A nanobody against CutA from Rosistilla

The starting design was a nanobody of 119 residues, modelled lying across two helices, a loop and the adjoining strands of its target, the divalent-cation tolerance protein CutA from Rosistilla. Nothing was tested at the bench, so every structure and every outcome here is a computed prediction.

The target sequence: MEGFLQITTTTASEAEATAIAARLIELRYAACVQVEGPIASHYRWDGSVHCEPEFRLSIKTVGSRLADVERLIEELHSYQQPEIIAVPIVAGAAGYLDWITEQTR

The starting nanobody: EVQLVESGGGVVQPGGSLRLSCAASGFTLSDYNMSWVRQAPGKGPEWVSSINRKSGGTLYADSVKGRFTISRDNSKNTLYLQMNSLRPEDTALYYCAKERGKPGAYSYSSQGTLVTVSS

Co-folded model of the target and the binder:
Amino acid sequence: MEGFLQITTTTASEAEATAIAARLIELRYAACVQVEGPIASHYRWDGSVHCEPEFRLSIKTVGSRLADVERLIEELHSYQQPEIIAVPIVAGAAGYLDWITEQTR
Amino acid sequence: EVQLVESGGGVVQPGGSLRLSCAASGFTLSDYNMSWVRQAPGKGPEWVSSINRKSGGTLYADSVKGRFTISRDNSKNTLYLQMNSLRPEDTALYYCAKERGKPGAYSYSSQGTLVTVSS
Repeated sequence: MEGFLQITTTTASEAEATAIAARLIELRYAACVQVEGPIASHYRWDGSVHCEPEFRLSIKTVGSRLADVERLIEELHSYQQPEIIAVPIVAGAAGYLDWITEQTR
Repeated sequence: EVQLVESGGGVVQPGGSLRLSCAASGFTLSDYNMSWVRQAPGKGPEWVSSINRKSGGTLYADSVKGRFTISRDNSKNTLYLQMNSLRPEDTALYYCAKERGKPGAYSYSSQGTLVTVSS
């Protein structure tokens, strides 16, 4: 996949989100990871409706790193089936996008 | 019946070591991502460490990285936390937790094992 992506995942704690973010940056799989929360997650699971606090990671990277990011999250995340969703960054300031490319090499 | 039973807590001086155990019954421990969570007096739960079912990959909170090691022994259906270089701020009730497939809830025992780090 070419271009630029924002990838989202969530964790149950800020500490776990921070730890995953640090690994993504250290390995150059992402240029920037923003951690925000707590957010309220409403979902149905195993026949019941839940509302739980979570922490969201917003991951800025290039399309060629998508598989690396997915693999790292699946290898490290405490959830059995973590949220991993990618959306294309359709446009951005050229200097910022160049920086994403440089940091993910 | 799914059960998680923690043991190995105690009173230790700063700089000491403890090894916590979490014996699982009613499920195969290696089929699940497992975590250690702690709760200090008067504070909320704090995630400490996780081990991934597929890769065996480990992840640690910054406050314990380099001092604590999560591991598992599948033949004994037991999760471990080796705690070295203990500090007074590590004083807490420690639980092991079985992760579910969706966000939000830990599944863990009501008991935990108490670790007290003091002179």

Residues are numbered sequentially along each chain, with no antibody numbering scheme. The binder's Asn33, Asn52 and Ser55 hydrogen-bonded to the target's backbone between Glu74 and Tyr79, where a helix runs out into a loop. The binder's Trp47 and Leu59 rested on the helices, while its long third loop, CDR3, reached toward the target's Tyr43 and Trp45. Each trial made one or more substitutions in the best design so far, which we will call the reference.

Trial 1 was L59R, and it scored far below the reference. The binder's Leu59 had nestled against the target's Ala19, Ile20 and Leu76, and with arginine there the complex could not be placed reliably. A long, charged side chain was probably a poor match for that nonpolar patch.

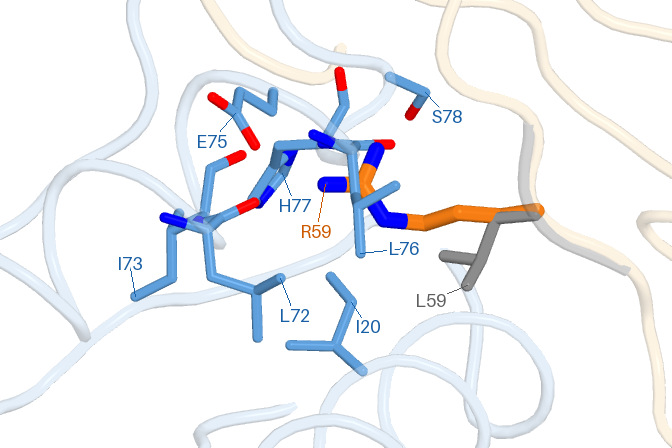
L59R laid onto the earlier design's pose near target Ile20, Glu75 and Leu76, with the old side chain in gray, the new one in orange and target residues in blue. In every panel, a dashed line is a polar contact in that particular model; only those that persist from model to model count as bonds in the text.

Trial 2, N52H+R53K+S55T, scored below the reference. The binder's Asn52 and Ser55 had bonded to the target's backbone around Glu75, and its Arg53 to the target's Gln80. The variant's position was uncertain. Those hydrogen bonds may have depended on exact side-chain shapes, but no single substitution could be blamed.

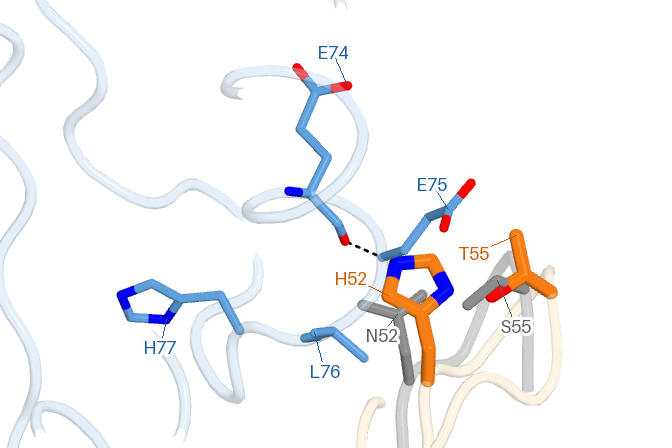
N52H and S55T beside target residues Glu74 to His77.

In trial 3, L59D scored far below the reference. Like arginine, aspartate left no dependable picture of the complex. Both charges had now failed here, suggesting that the target's Ala19, Ile20 and Leu76 needed a hydrophobic partner.

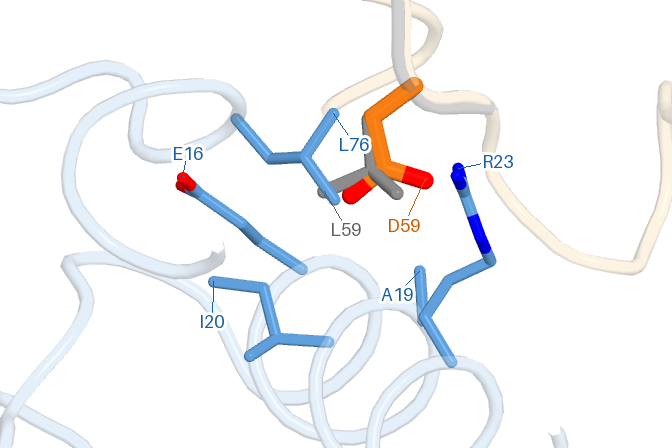
L59D laid onto the earlier design's pose, with target Ala19, Ile20, Arg23 and Leu76.

Trial 4 combined N33H+P103I+G104A and scored far below the reference. The binder's Asn33 had bonded along the target's loop from His77 to Gln80, and the backbones of Pro103 and Gly104 to the target's Tyr43 and Tyr79. Two parts of the interface changed at once, and without a trustworthy structure their effects could not be separated.

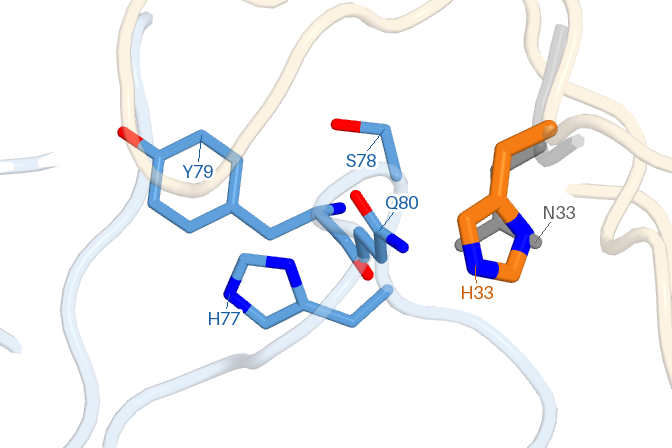
N33H beside target His77, Ser78, Tyr79 and Gln80.

With R53K+K102R+G104A, trial 5 scored about level with the reference. Lys53 gave up the arginine's hydrogen bond to the target's Gln80, and the binder's Asp31 lost its backbone bond to that residue too. Position 102 left the target's Trp45 for Gln81 and a salt bridge with Glu83, while Ala104 exchanged a backbone bond to the target's Tyr79 for simple packing. Gains and losses may have cancelled, and the starting design remained the reference.

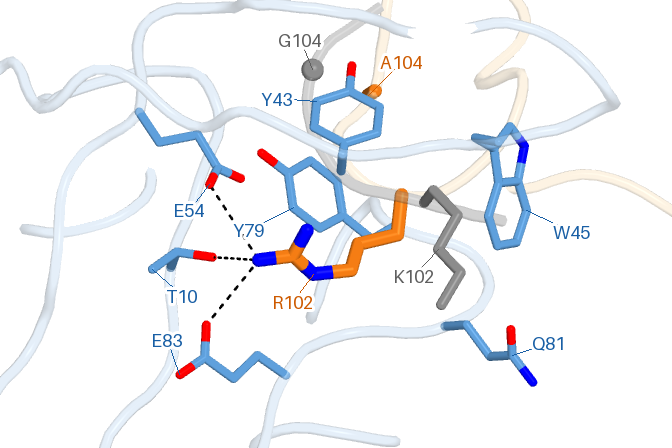
K102R and G104A among target Trp45, Tyr79, Gln81 and Glu83.

R100Y, in trial 6, scored below the reference. The binder's Arg100 had only grazed the target's Trp45, yet with tyrosine there the binding arrangement became uncertain. So slight a contact did not explain the loss.

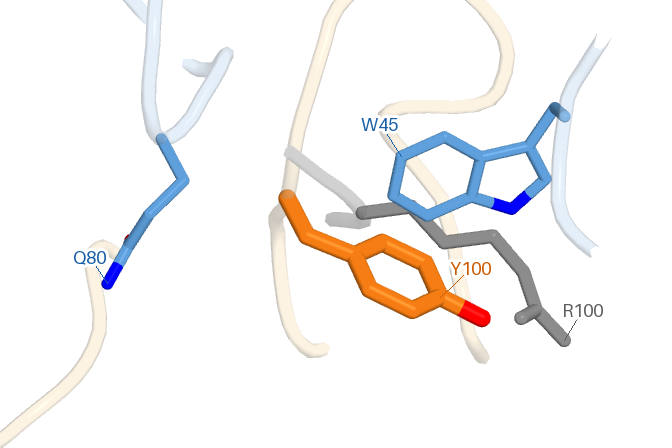
R100Y with target Trp45 and Gln80.

Trial 7 made K102G, which scored above the reference. The lysine had leaned on the target's Trp45, whereas glycine merely brushed Trp45 and Tyr79, and the binder's Pro103 stopped packing against that tyrosine. Reduced contact does not itself explain a gain, though glycine permits backbone angles that other residues resist and may have eased the turn of CDR3. K102G was carried forward.

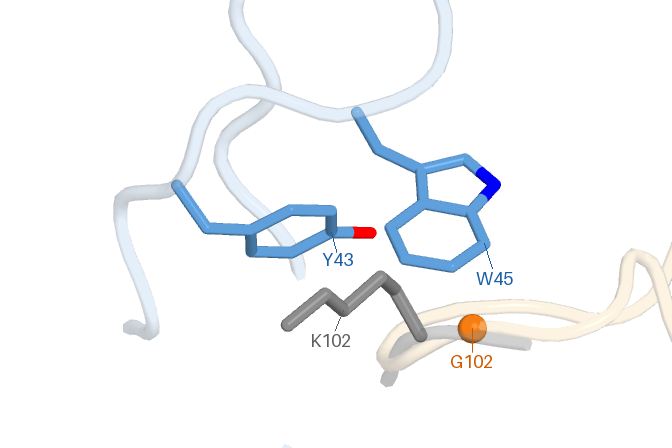
K102G near target Tyr43 and Trp45.

Trial 8 took N33H alone and scored far below the new reference. Asparagine had bonded to the backbone of the target's His77, Ser78 and Tyr79. Histidine kept only the His77 bond and lost its hold on the target's Gln80. The binder's Ser55 and Glu99 lost contacts as well, although its Thr58 gained a backbone bond to the target's Arg23. The ring apparently could not reproduce the way a compact amide both donates and accepts hydrogen bonds.

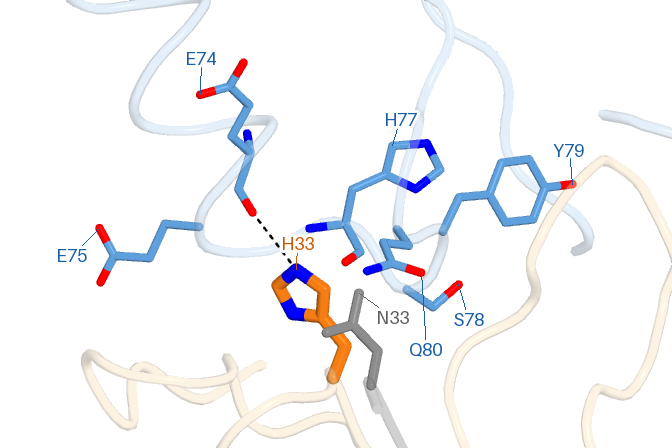
N33H with target Glu74, Glu75 and the loop from His77 to Gln80.

S55D followed in trial 9 and scored far below the reference. The serine had hydrogen-bonded to the backbone of the target's Glu75. Aspartate still touched that glutamate, but it lost the bond and brought two negative charges together. Both effects probably contributed.

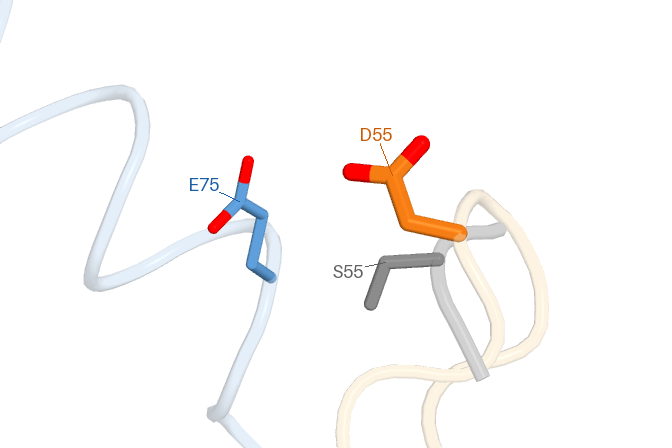
S55D next to target Glu75.

In trial 10, N33T scored far below the reference. No convincing arrangement replaced the asparagine's network along the target's loop. Threonine is polar, but also shorter and branched, so polarity alone seemed insufficient at this position.

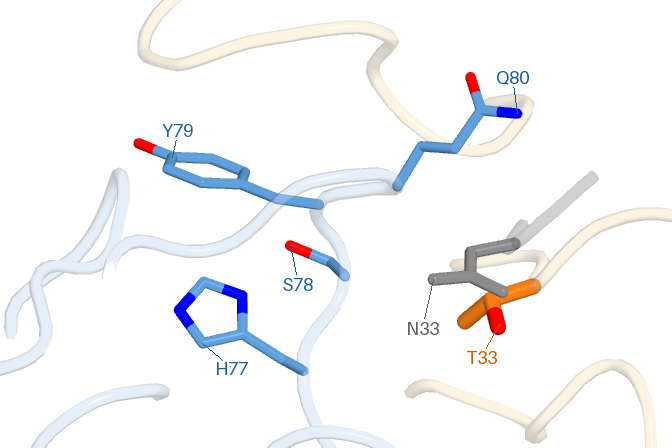
N33T facing target residues His77 to Gln80.

Trial 11, G101H, scored below the reference. The glycine had lain lightly against the target's Trp45 and Gln81. Histidine packed against Trp45, and the binder's Pro103 gained contact with the target's Glu54. However, the binder's Asn33 stopped packing against target Gln80, and its Gly104 lost the bond to target Tyr79. The added bulk may have unsettled neighbouring contacts.

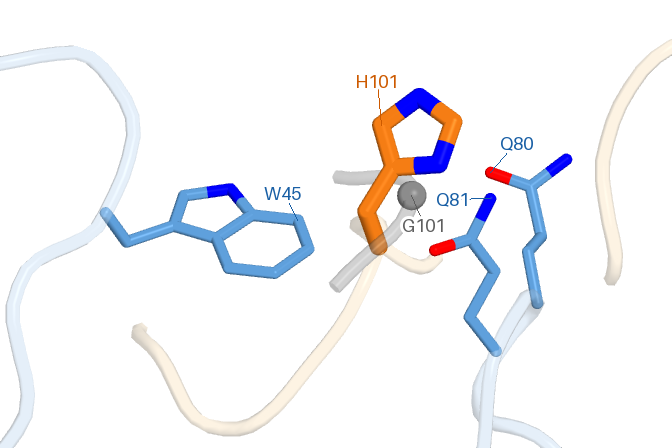
G101H with target Trp45, Gln80 and Gln81.

The combination N33T+S35L+P103V scored far below the reference in trial 12. The binder's Ser35 had scarcely reached the target's Ser78, and its Pro103 had rested on the target's Tyr43. The variant could not be positioned with confidence. N33T had already caused a large drop alone, so we learned little about its companions.

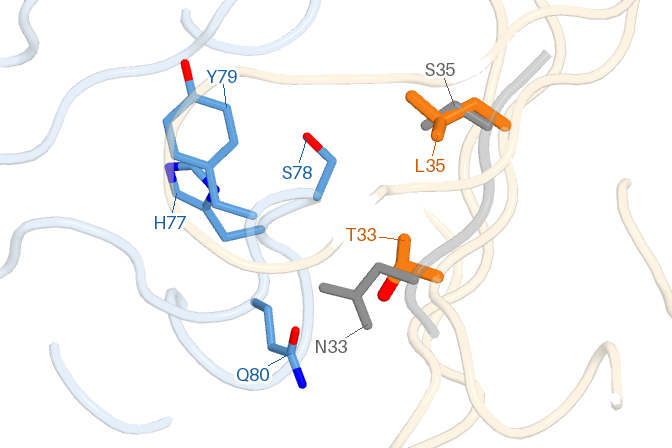
N33T and S35L beside target His77, Ser78, Tyr79 and Gln80.

Trial 13 introduced R53Y and scored above the reference. By then the arginine simply lay against the target's Gln80, without a hydrogen bond, and tyrosine did the same. The contacts left the gain unexplained, although a flat, less flexible ring might offer glutamine a steadier surface. R53Y joined K102G in the reference.

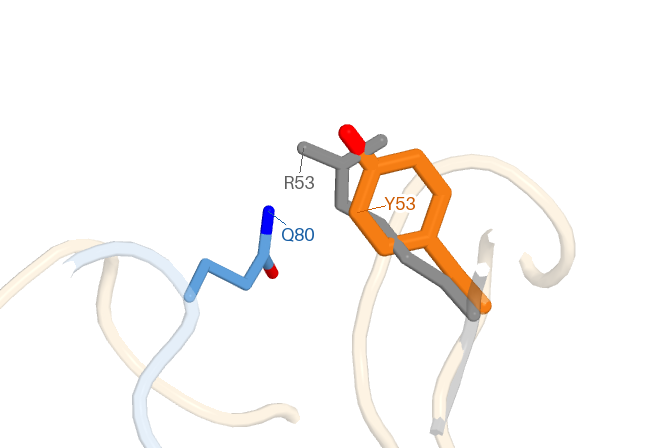
R53Y beside target Gln80.

For trial 14, D31I+Y32N+R100W scored far below the reference. Before and after, binder positions 31 and 32 made only glancing contact with the target's Gln80, and position 100 lay against the target's Trp45. These contacts offered no explanation, though this was another loss involving an aromatic replacement for Arg100.

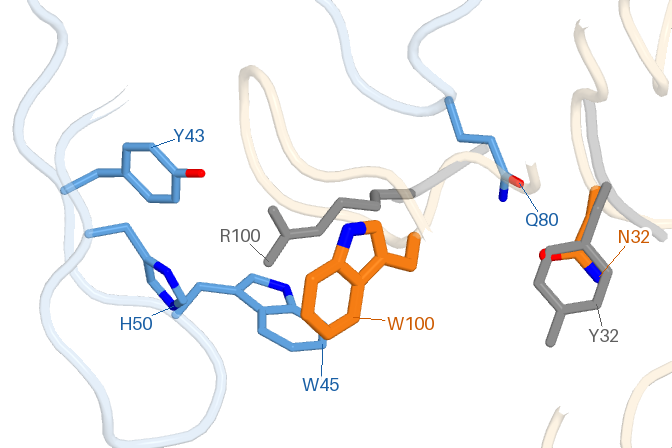
R100W and Y32N with target Tyr43, Trp45, His50 and Gln80.

Trial 15, S55N+G101R+P103R, scored below the reference. Asn55 bonded to the target's Glu75 but gave up serine's bond to its backbone. Arg101 traded glycine's backbone pairing with the target's Gln81 for a backbone bond and packing with Trp45. Arg103 kept proline's contacts with the target's Tyr43, added packing against Glu54 and Tyr79, and formed salt bridges with Glu54 and Glu83. Losing bonds to the target's backbone may have outweighed these additions, but the trial did not isolate a cause.

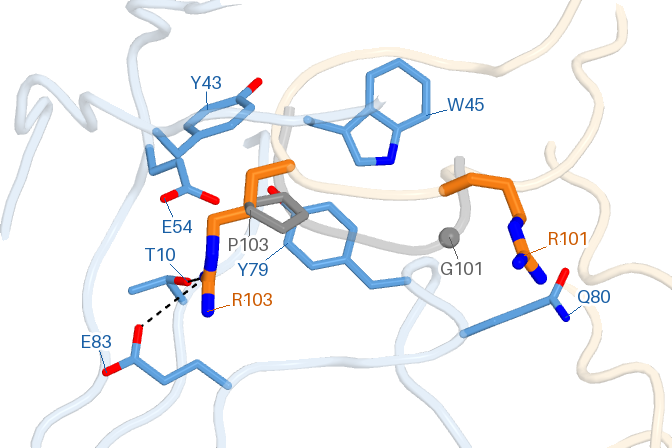
P103R and G101R among target Tyr43, Trp45, Glu54, Tyr79 and Glu83.

N33L, in trial 16, scored far below the reference and yielded no reliable complex. Leucine is close to asparagine in shape, but its side chain cannot hydrogen-bond to the target's backbone from His77 to Tyr79. Taken with histidine and threonine, it suggested that position 33 needed both the shape and the chemistry of the amide.

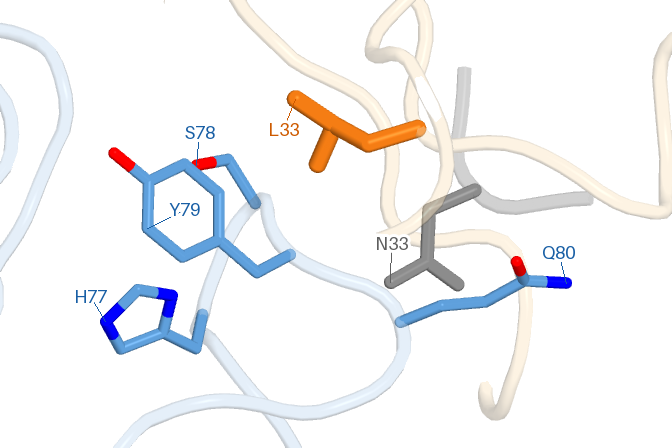
N33L against the target loop from His77 to Gln80.

Trial 17 was N52G, which scored far below the reference. The asparagine had bonded to the backbone of the target's Glu74 and Glu75, while glycine hardly reached Glu75. The binder's Ser55 also lost its bond there, and its Asn33 let go of the target's Gln80. Asn52 thus seemed to help hold its neighbours in register, besides gripping the end of the helix.

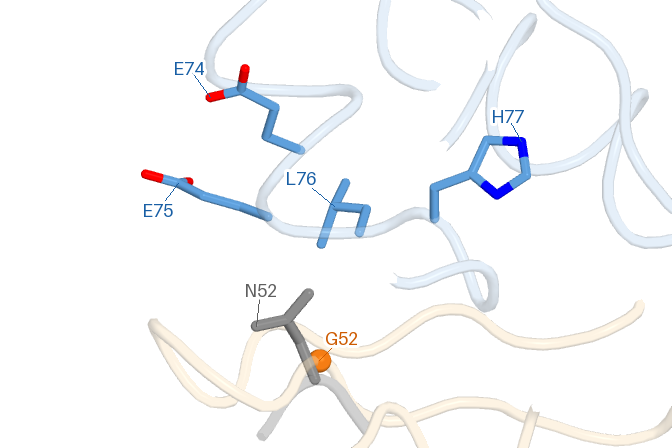
N52G with target Glu74, Glu75, Leu76 and His77.

In trial 18, P103R+A105I+Y106F scored above the reference. Arg103 preserved the backbone bond and packing with the target's Tyr43 and added a salt bridge to Glu54. Where alanine had only skimmed the surface, Ile105 settled against the target's Tyr43, Trp45 and His50. Position 106 moved from the target's Ala12 to Ser78 and Tyr79. The binder's Gly102 also paired its backbone with that of target Gln80 and Gln81, while its Gly104 lost the bond to target Tyr79. Better cover of the aromatic surface and a matched charge plausibly helped, but the credit belonged to the set, and all three substitutions were kept.

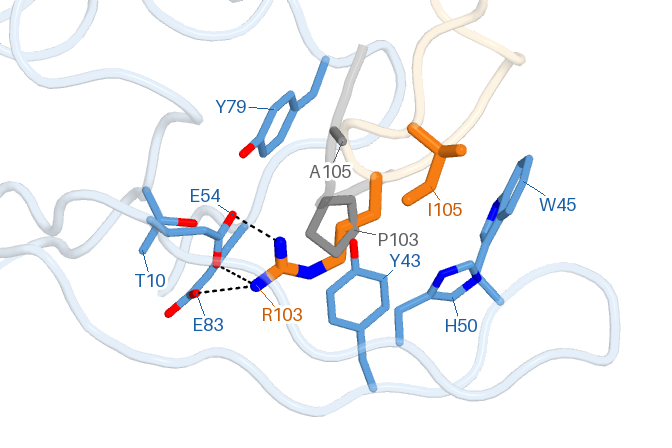
P103R and A105I among target Tyr43, Trp45, His50 and Glu54.

Trial 19 made D31Y and scored far below that reference. The aspartate had been in marginal contact with the target's Gln80, and Tyr31 gained a backbone hydrogen bond to it. The contacts did not account for the drop, a reminder that an extra bond need not improve a design.

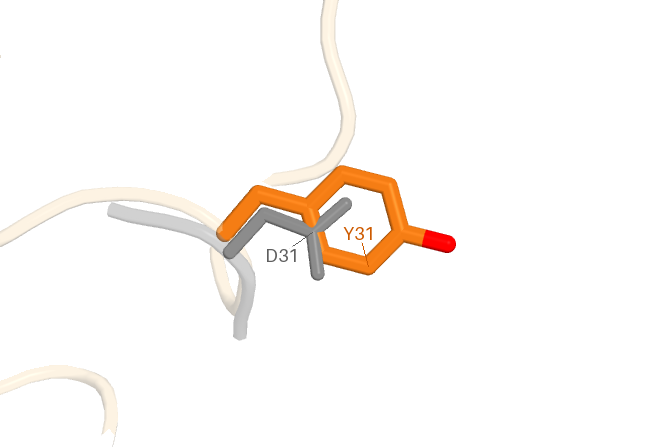
D31Y, with no target residue close enough to be drawn.

The best design overall was therefore the one from trial 18. It carried R53Y+K102G+P103R+A105I+Y106F, scored far above the starting design, and had a confidently predicted interface.

Its sequence: EVQLVESGGGVVQPGGSLRLSCAASGFTLSDYNMSWVRQAPGKGPEWVSSINYKSGGTLYADSVKGRFTISRDNSKNTLYLQMNSLRPEDTALYYCAKERGGRGIFSYSSQGTLVTVSS

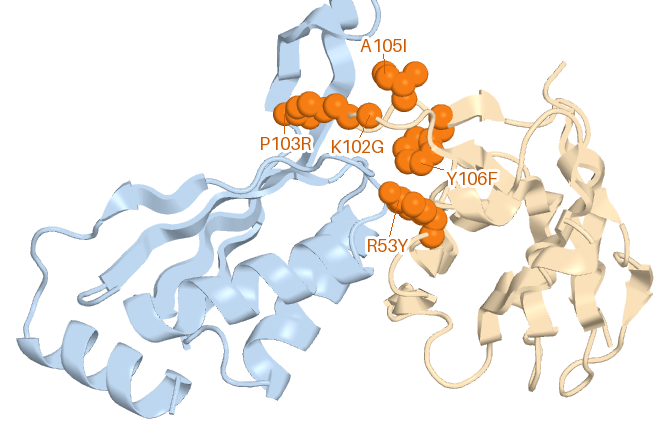
The whole final complex, with the target in pale blue, the binder in pale orange and the side chains that differ from the start as orange spheres.

So what did this target want from a binder? The predictions most clearly favored small polar side chains bonded to its backbone from Glu74 to Tyr79: asparagine at binder positions 33 and 52, and serine at 55. On the helices they favored hydrophobic cover from the binder's Leu59, alongside Trp47, which was never varied. Against the target's Gln80, they preferred tyrosine to arginine at position 53.

In CDR3, the predictions favored glycine at 101 and 102, and arginine at 100, which ended up against the target's Trp45 with a salt bridge to Asp46. As a group, they favored arginine at 103 facing the target's Glu54, with isoleucine at 105 and phenylalanine at 106 on the target's aromatic residues.

The things to avoid, by the same predictions, were a charge at binder position 59, an acid at 55, replacement of Asn33 or Asn52, and aromatic rings at 31, 100 or 101. Added contacts alone were a poor guide, and the designs that advanced were ones that preserved the hydrogen bonds to the target's backbone.